Tuning a nanobody against a YciI family protein

The target, a YciI family protein from Steroidobacter: MHMHKIGRRVLFRLSFAGAAAFLMRPFAAHSAEQAPPKASLYLAMYRPGPAWIEGQPTASQPLREHGRYILQLHLQGKLRLAGGFPEDGGAAVFEAESDAIAQSIIAADPAVTTGLMECTLRRWNVQDWDAIARRVK

The starting binder, a 119-residue nanobody: QVQLAETGGGLVQPGGARTLSCAASESTSNIVIMGWYRQAPGKPRELVAEIWIDGYKYYGDSLKGRFTISRDNAANTVNLQMNNLAPEDTALYYCNAEAAVNAGLEAYWGQGTQVTVSS

In silico complex, binder last:
Amino acid sequence: MHMHKIGRRVLFRLSFAGAAAFLMRPFAAHSAEQAPPKASLYLAMYRPGPAWIEGQPTASQPLREHGRYILQLHLQGKLRLAGGFPEDGGAAVFEAESDAIAQSIIAADPAVTTGLMECTLRRWNVQDWDAIARRVK
Amino acid sequence: QVQLAETGGGLVQPGGARTLSCAASESTSNIVIMGWYRQAPGKPRELVAEIWIDGYKYYGDSLKGRFTISRDNAANTVNLQMNNLAPEDTALYYCNAEAAVNAGLEAYWGQGTQVTVSS
């Protein structure tokens, strides 16, 4: 049930390849049980870590295993998009069922475990602008 | 199953050049990564180069600048252009392909082609 798979950008090659807000609590009306939570979207922003090779662009970094890890996320259906920024770093958008799961996904990334990059992770509410636009029409 | 057929090995003089070629038996787009590894006598197998279906490339640390990898996605072939060869490049060179199968990758290997650099 994906609404959009857009954006192509760029440059995290490599094995990754090969894809939203959870903190608010609405009042539950009659039923004490709620529907199972849907997967949320997470934005992972990567920047150079201690093992980054200074003076070299993203495409020259030893990102092969990181790229393969991202590909596995894609093959598992969790990845919405990812890519490298030419100068340094990159970003990924992926699905996870909880903040804890999303953090475990990032913590296991070879870029993070080797110190090649550091990652900031945020859950976000991605709006469906196609649906919004259809309602305005 | 993917089967890989390597060609282009043989004896080469120092300073010479050679192109290795590898074709996959399956001409589909599910082969995401193709590449070359090599194993010299008494050494572990090491990455020489790999190329992804979108054209992104990785080279082994000791090989930058002398070797160039390319692929033809429609034919599922990968080529390795090796220039300025030296005795330390003597090795058995293996073609590798990784295909998306179900929710994972499966790796396939060729039998290897020998490149020998000698005076």

The site is a helical stretch of the target, charged at Arg64 and Arg68 and greasy at Leu71 and Leu75, with Leu63 in an adjoining loop. The nanobody meets it mainly through CDR2, CDR3 and two framework residues. Numbering runs sequentially along each chain, without an antibody scheme.

All structures and outcomes here are model predictions, untested at the bench. Every mutation is in the nanobody, and each mutant is compared with the parent, the best design up to that point.

1. Problem: CDR2's Tyr56 lies against target Arg13 and hydrogen bonds to the backbone of target Ala59. What does Tyr56 to Thr do? Solution: Predicted binding is improved, and this mutant becomes the parent. Thr56 makes no lasting contact, and neighbouring Asp54 no longer holds its salt bridge to target Arg13. These contacts appear dispensable, though their loss does not explain the gain.

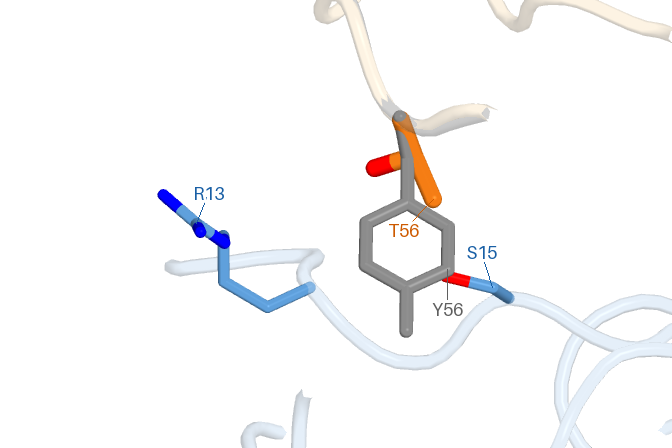
Tyr56 to Thr near target Arg13 and Ser15, with the old side chain gray (overlaid on the new pose), the new one orange and target residues blue. In every panel, a dashed line is a polar contact in that particular model; only those that persist from model to model count as bonds in the text.

2. Problem: Ile33 in CDR1 grazes target Arg68, Asp54 is free, and CDR2's Tyr58 rests on target Leu63 and Arg64. CDR3's Ala103 touches target Gln76 and hydrogen bonds through its backbone to target Gln72. How do Ile33 to Phe, Asp54 to Gly, Tyr58 to Met and Ala103 to Arg fare together? Solution: The mutant scores far below the parent. Phe33 reaches target Arg68 and Leu71, and Arg103 meets Leu75 and Gln76, but CDR2's Trp52 loses Arg68 and Leu71 while Met58 only skims the surface. The new contacts may come at the expense of better ones.

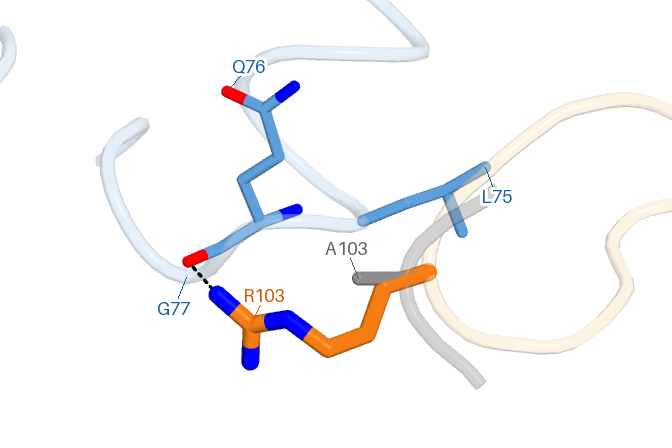
Ala103 to Arg beside target Leu75, Gln76 and Gly77.

3. Problem: Glu50 in CDR2 sits against target Arg64 and forms salt bridges with it and Arg68. What happens with Glu50 to Trp? Solution: Predicted affinity is much lower, and the model cannot place the binder reliably. A bulky, neutral ring probably cannot replace a carboxylate that serves two arginines.

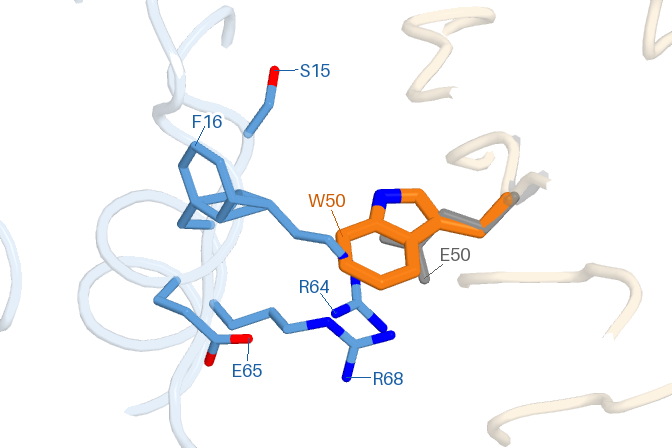
Glu50 to Trp, overlaid on the parent's pose, near target Arg64, Glu65 and Arg68.

4. Problem: CDR1's Val32 and Ile33 brush target Leu71 and Arg68 respectively, Tyr58 covers target Leu63 and Arg64, and Ala103 meets target Gln72 and Gln76. What comes of Val32 to Thr, Ile33 to Glu, Tyr58 to Thr and Ala103 to Trp? Solution: The modelled interaction gets far weaker. No dependable structure emerges, and the blame cannot be divided among the four mutations.

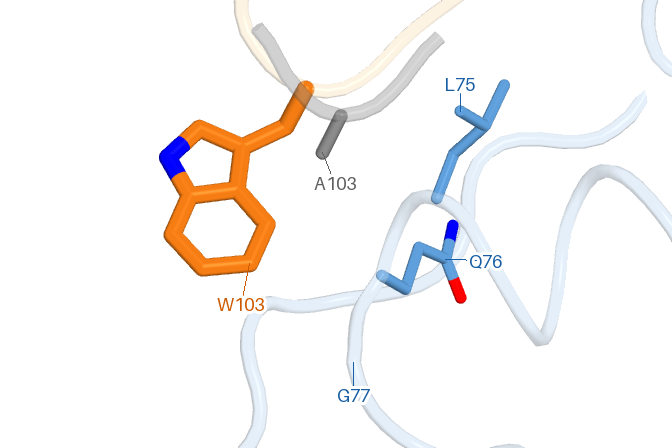
Ala103 to Trp, overlaid on the parent's pose, near target Leu75 and Gln76.

5. Problem: Ile33 skims target Arg68, Asp54 has no partner, Tyr58 rests on target Leu63 and Arg64, and CDR3's Gly104 grazes target Gln72 and Leu75. What about Ile33 to Leu, Asp54 to Thr, Tyr58 to Glu and Gly104 to Arg? Solution: Predicted binding is sharply reduced. Glu58 keeps target Arg64 but loses Leu63, and Ala103 leaves target Gln76, despite some new packing elsewhere. An acid may be a poor substitute for a ring beside a leucine, though that mutation is not isolated.

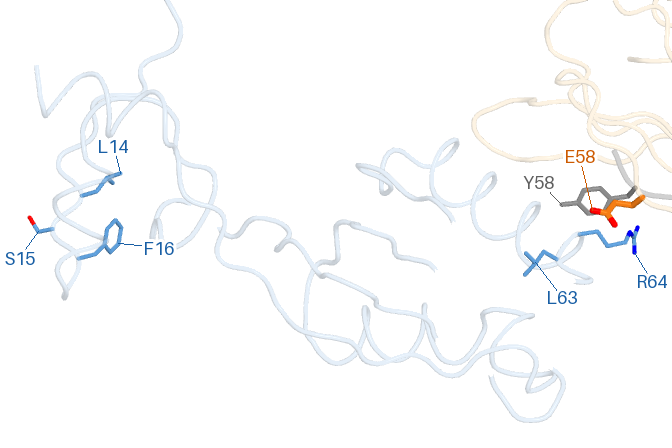
Tyr58 to Glu near target Leu63 and Arg64.

6. Problem: In CDR3, Ala100 brushes target Leu75, Ala103 meets target Gln72 and Gln76, and Leu105 nestles against target Leu71 and Leu75. How does Asp54 to Asn, at a free position, combine with Ala100 to Tyr, Ala103 to Val and Leu105 to Gly? Solution: The mutant scores below the parent, and the binder shifts. Gly105 loses both target leucines, which Tyr100 takes over, while Val103 touches Leu75 and Gln76. The replacement packing may not make up for Leu105.

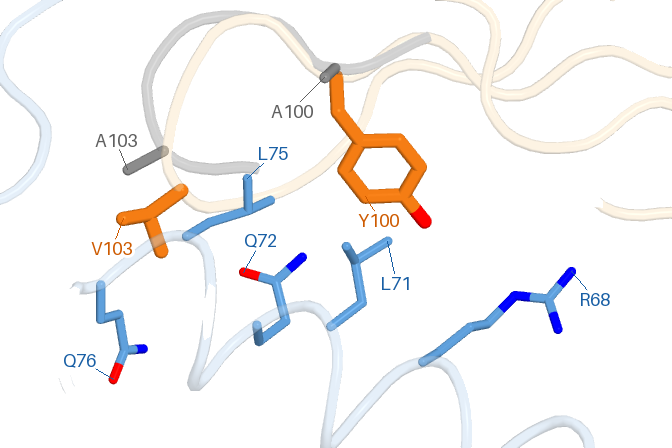
Ala103 to Val and Ala100 to Tyr near target Leu71, Leu75 and Gln76, with the parent overlaid on the new pose.

7. Problem: Ile33 makes only glancing contact with target Arg68. What does Ile33 to Tyr do alone? Solution: Predicted affinity is far lower, and the binder's placement becomes uncertain. A ring here may crowd Trp52, which would fit the contacts lost in the Phe33 mutant.

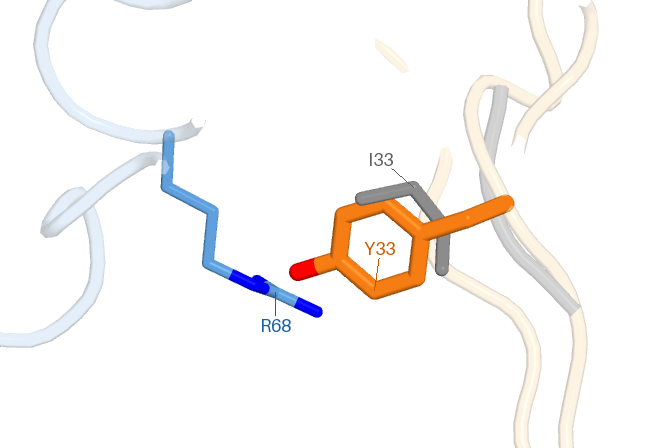
Ile33 to Tyr, overlaid on the parent's pose, beside target Arg68.

8. Problem: Ala103 adjoins target Gln72 and Gln76, and Leu105 contacts target Leu71 and Leu75. What follows from Ala103 to Ile with Leu105 to Trp? Solution: The pair scores far below the parent, with no trustworthy model of the complex. Both side chains stay hydrophobic, so added bulk at either position is a plausible cause.

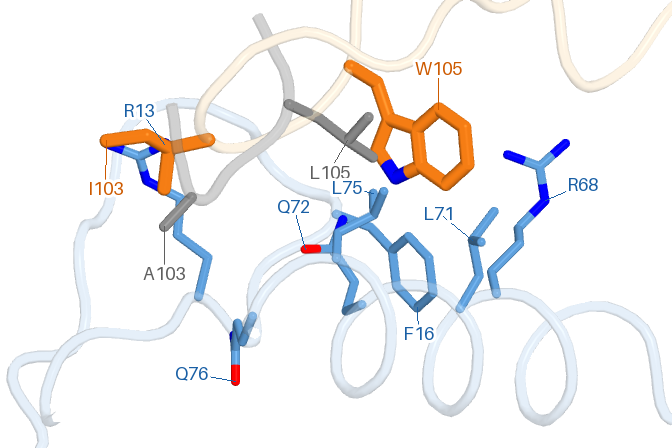
Leu105 to Trp and Ala103 to Ile near target Leu71, Gln72, Leu75 and Gln76.

9. Problem: Glu50 pairs with target Arg64 and Arg68. How does Glu50 to Asp compare? Solution: Predicted binding is reduced. Asp50 holds target Arg64 but loses Arg68, and Ala103 slips off target Gln76. The charge is unchanged, but a side chain one carbon shorter seems unable to reach both arginines.

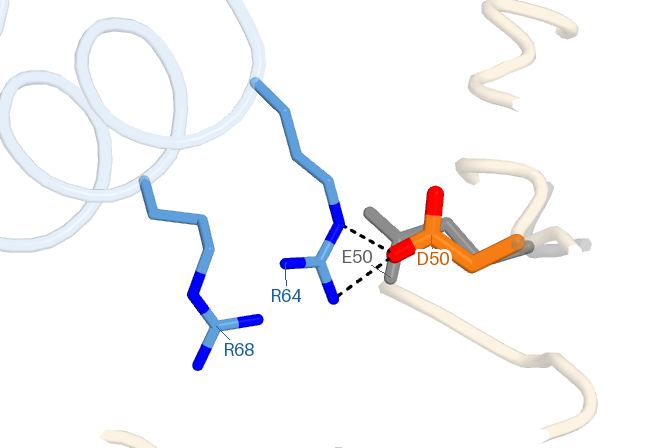
Glu50 to Asp with target Arg64 and Arg68.

10. Problem: Trp52 lies across target Gly67, Arg68 and Leu71. What is the effect of Trp52 to Ser? Solution: The modelled interaction gets much weaker, and no convincing pose is found. A glycine leaves a flat spot on a helix that a broad ring can cover, and serine is probably too small for the job.

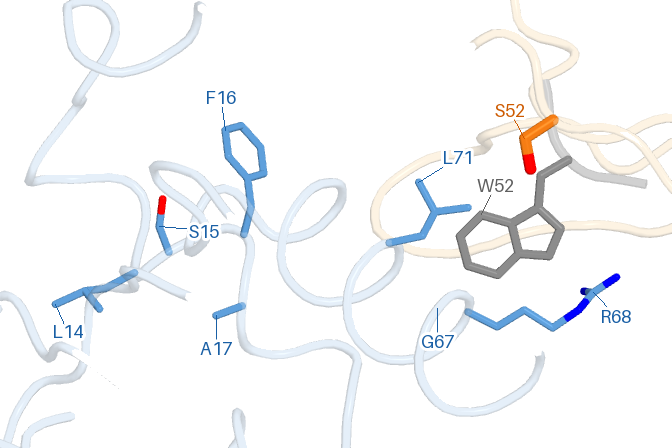
Trp52 to Ser near target Gly67, Arg68 and Leu71.

11. Problem: CDR3's Asn102 grazes target Leu75, while Leu105 sits against target Leu71 and Leu75. What if Asn102 to Leu accompanies Leu105 to Asn? Solution: Predicted affinity drops steeply, and the binder moves. Leu102 gains target Leu75 and the Gly104 backbone bonds to target Gln72, but Asn105 makes only faint contacts and Ala103 loses target Gln76. The leucine seems more useful at 105, where it reaches both target leucines.

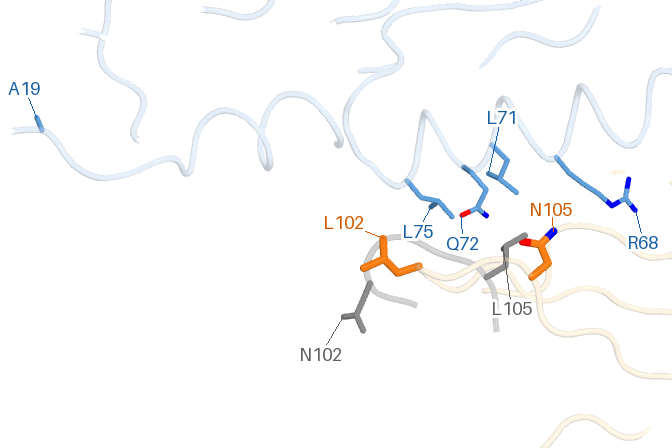
Leu105 to Asn and Asn102 to Leu near target Leu71, Gln72 and Leu75.

12. Problem: Glu50 bridges target Arg64 and Arg68. Where does Glu50 to Tyr lead? Solution: This mutant scores far below the parent and cannot be positioned with confidence. Tyrosine can hydrogen bond, but like tryptophan it is bulky and uncharged. With Asp the mildest loss, charge appears to matter most here, then reach.

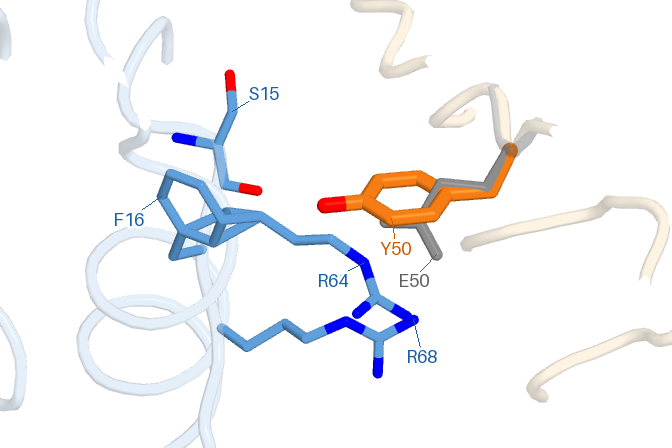
Glu50 to Tyr, overlaid on the parent's pose, near target Arg64 and Arg68.

13. Problem: Ala103 touches target Gln76 and bonds through its backbone to target Gln72. How does Ala103 to Phe fare alone? Solution: Predicted binding is greatly reduced, leaving the complex poorly defined. A rigid ring may be hard to accommodate this close to the target helix.

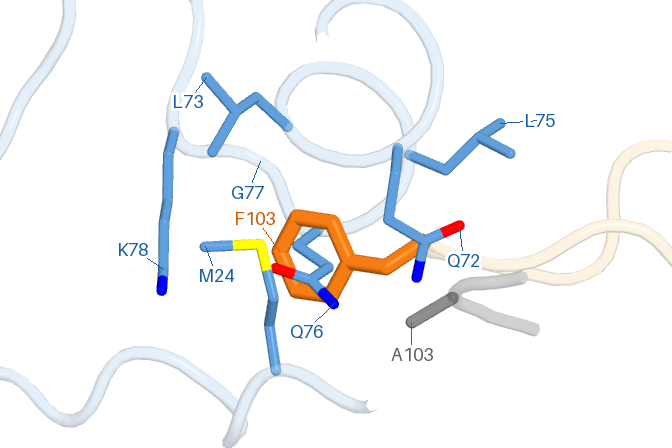
Ala103 to Phe, overlaid on the parent's pose, near target Gln72, Leu75 and Gln76.

14. Problem: CDR3's Val101 has no regular partner, while Ala103 meets target Gln72 and Gln76. What do Val101 to Ile and Ala103 to Lys bring? Solution: Predicted affinity is higher, and both mutations enter the parent. Ile101 stays free, and Lys103 only brushes target Gln72, Leu75 and Gln76. A flexible lysine may escape toward solvent where a ring cannot, but the contacts neither explain the gain nor show which mutation earns it.

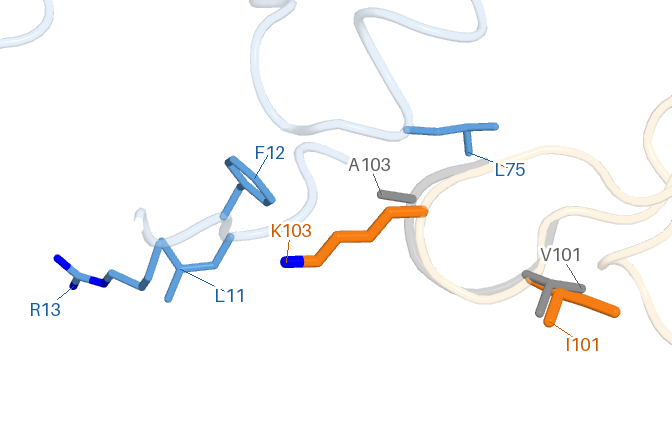
Ala103 to Lys and Val101 to Ile near target Phe12, Arg13 and Leu75, with the preceding parent overlaid on the new pose.

15. Problem: CDR1's Ile31 is clear of the target, Val32 skims target Leu71, Ala100 skims target Leu75, and Gly104 grazes target Gln72 and Leu75. How do Ile31 to Pro, Val32 to Ile, Ala100 to Gly and Gly104 to Lys perform? Solution: The modelled interaction gets stronger, and all four carry forward. Ile32 now presses against target Leu71, while the other contacts are unchanged. Its extra carbon may help, though the credit belongs to the set.

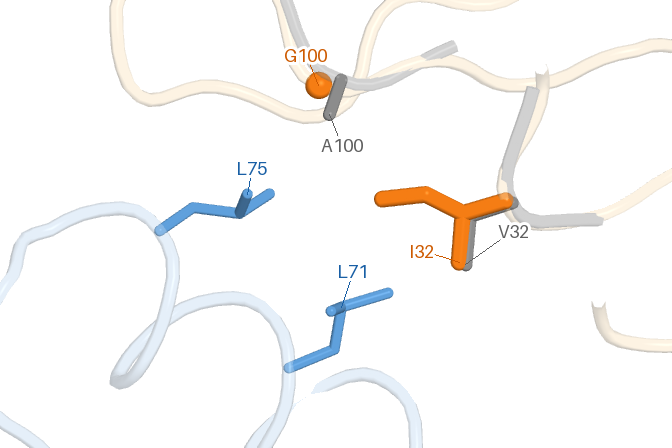
Val32 to Ile and Ala100 to Gly near target Leu71 and Leu75.

16. Problem: Ile32 rests against target Leu71. What does Ile32 to Ser change? Solution: The mutant scores below the parent. Ser32 loses the contact, suggesting that this position benefits from a hydrophobic side chain long enough to reach the leucine.

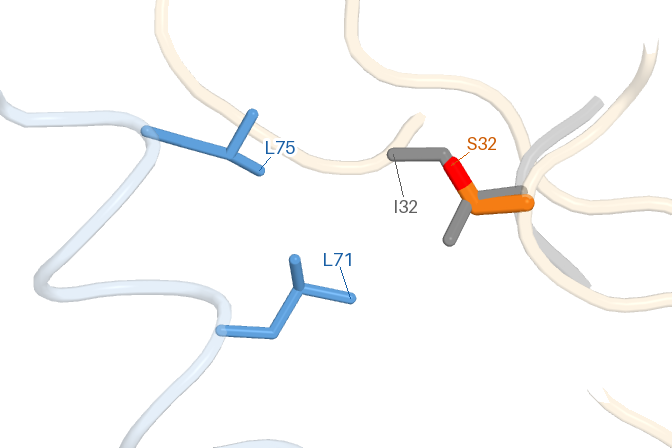
Ile32 to Ser near target Leu71 and Leu75.

17. Problem: Lys57 in CDR2 has no lasting contact with the target. What happens with Lys57 to Thr? Solution: Predicted binding is essentially unchanged, and the parent keeps its lysine. Thr57 also stays off the target, which probably explains the indifference.

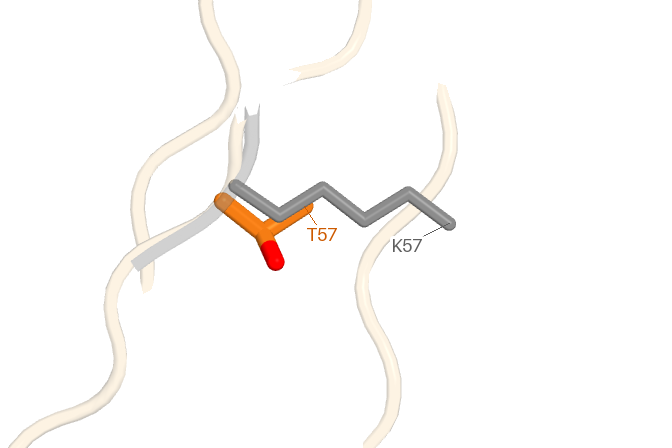
Lys57 to Thr, with no target residue close enough to draw.

The best design is mutant 15, which scores far above the start and has a confidently predicted interface. It carries Ile31 to Pro, Val32 to Ile, Tyr56 to Thr, Ala100 to Gly, Val101 to Ile, Ala103 to Lys and Gly104 to Lys.

Its sequence: QVQLAETGGGLVQPGGARTLSCAASESTSNPIIMGWYRQAPGKPRELVAEIWIDGTKYYGDSLKGRFTISRDNAANTVNLQMNNLAPEDTALYYCNAEAGINKKLEAYWGQGTQVTVSS

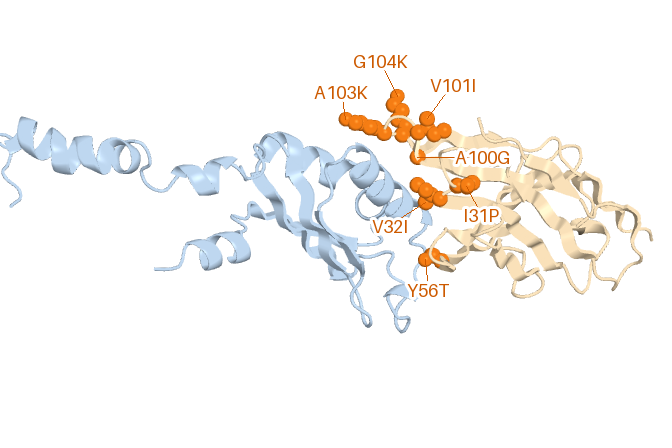
The final complex, with the target pale blue, the binder pale orange and side chains that differ from the start as orange spheres.

What does this target want from a binder? At its arginines, the predictions favor acids with enough reach: Glu50 for target Arg64 and Arg68, alongside CDR3's Glu98 for Arg68. Framework Tyr37 and Leu47 add a hydrogen bond and packing at target Arg64, although these two and Glu98 are never varied.

Around the charges, the predictions favor a broad ring at Trp52 over target Gly67, Arg68 and Leu71, and aliphatic side chains at Ile32 and Leu105 for target Leu71 and Leu75. Tyr58 over target Leu63 and Arg64 also looks worth keeping, though it only changes in combinations.

They disfavor a shorter or aromatic residue at binder position 50, serine at 32 or 52, and rings at 33 or 103. Every mutant that replaces Leu105 also scores lower, always with other mutations present. The predicted gains all come from the rim of the interface, with its core left intact.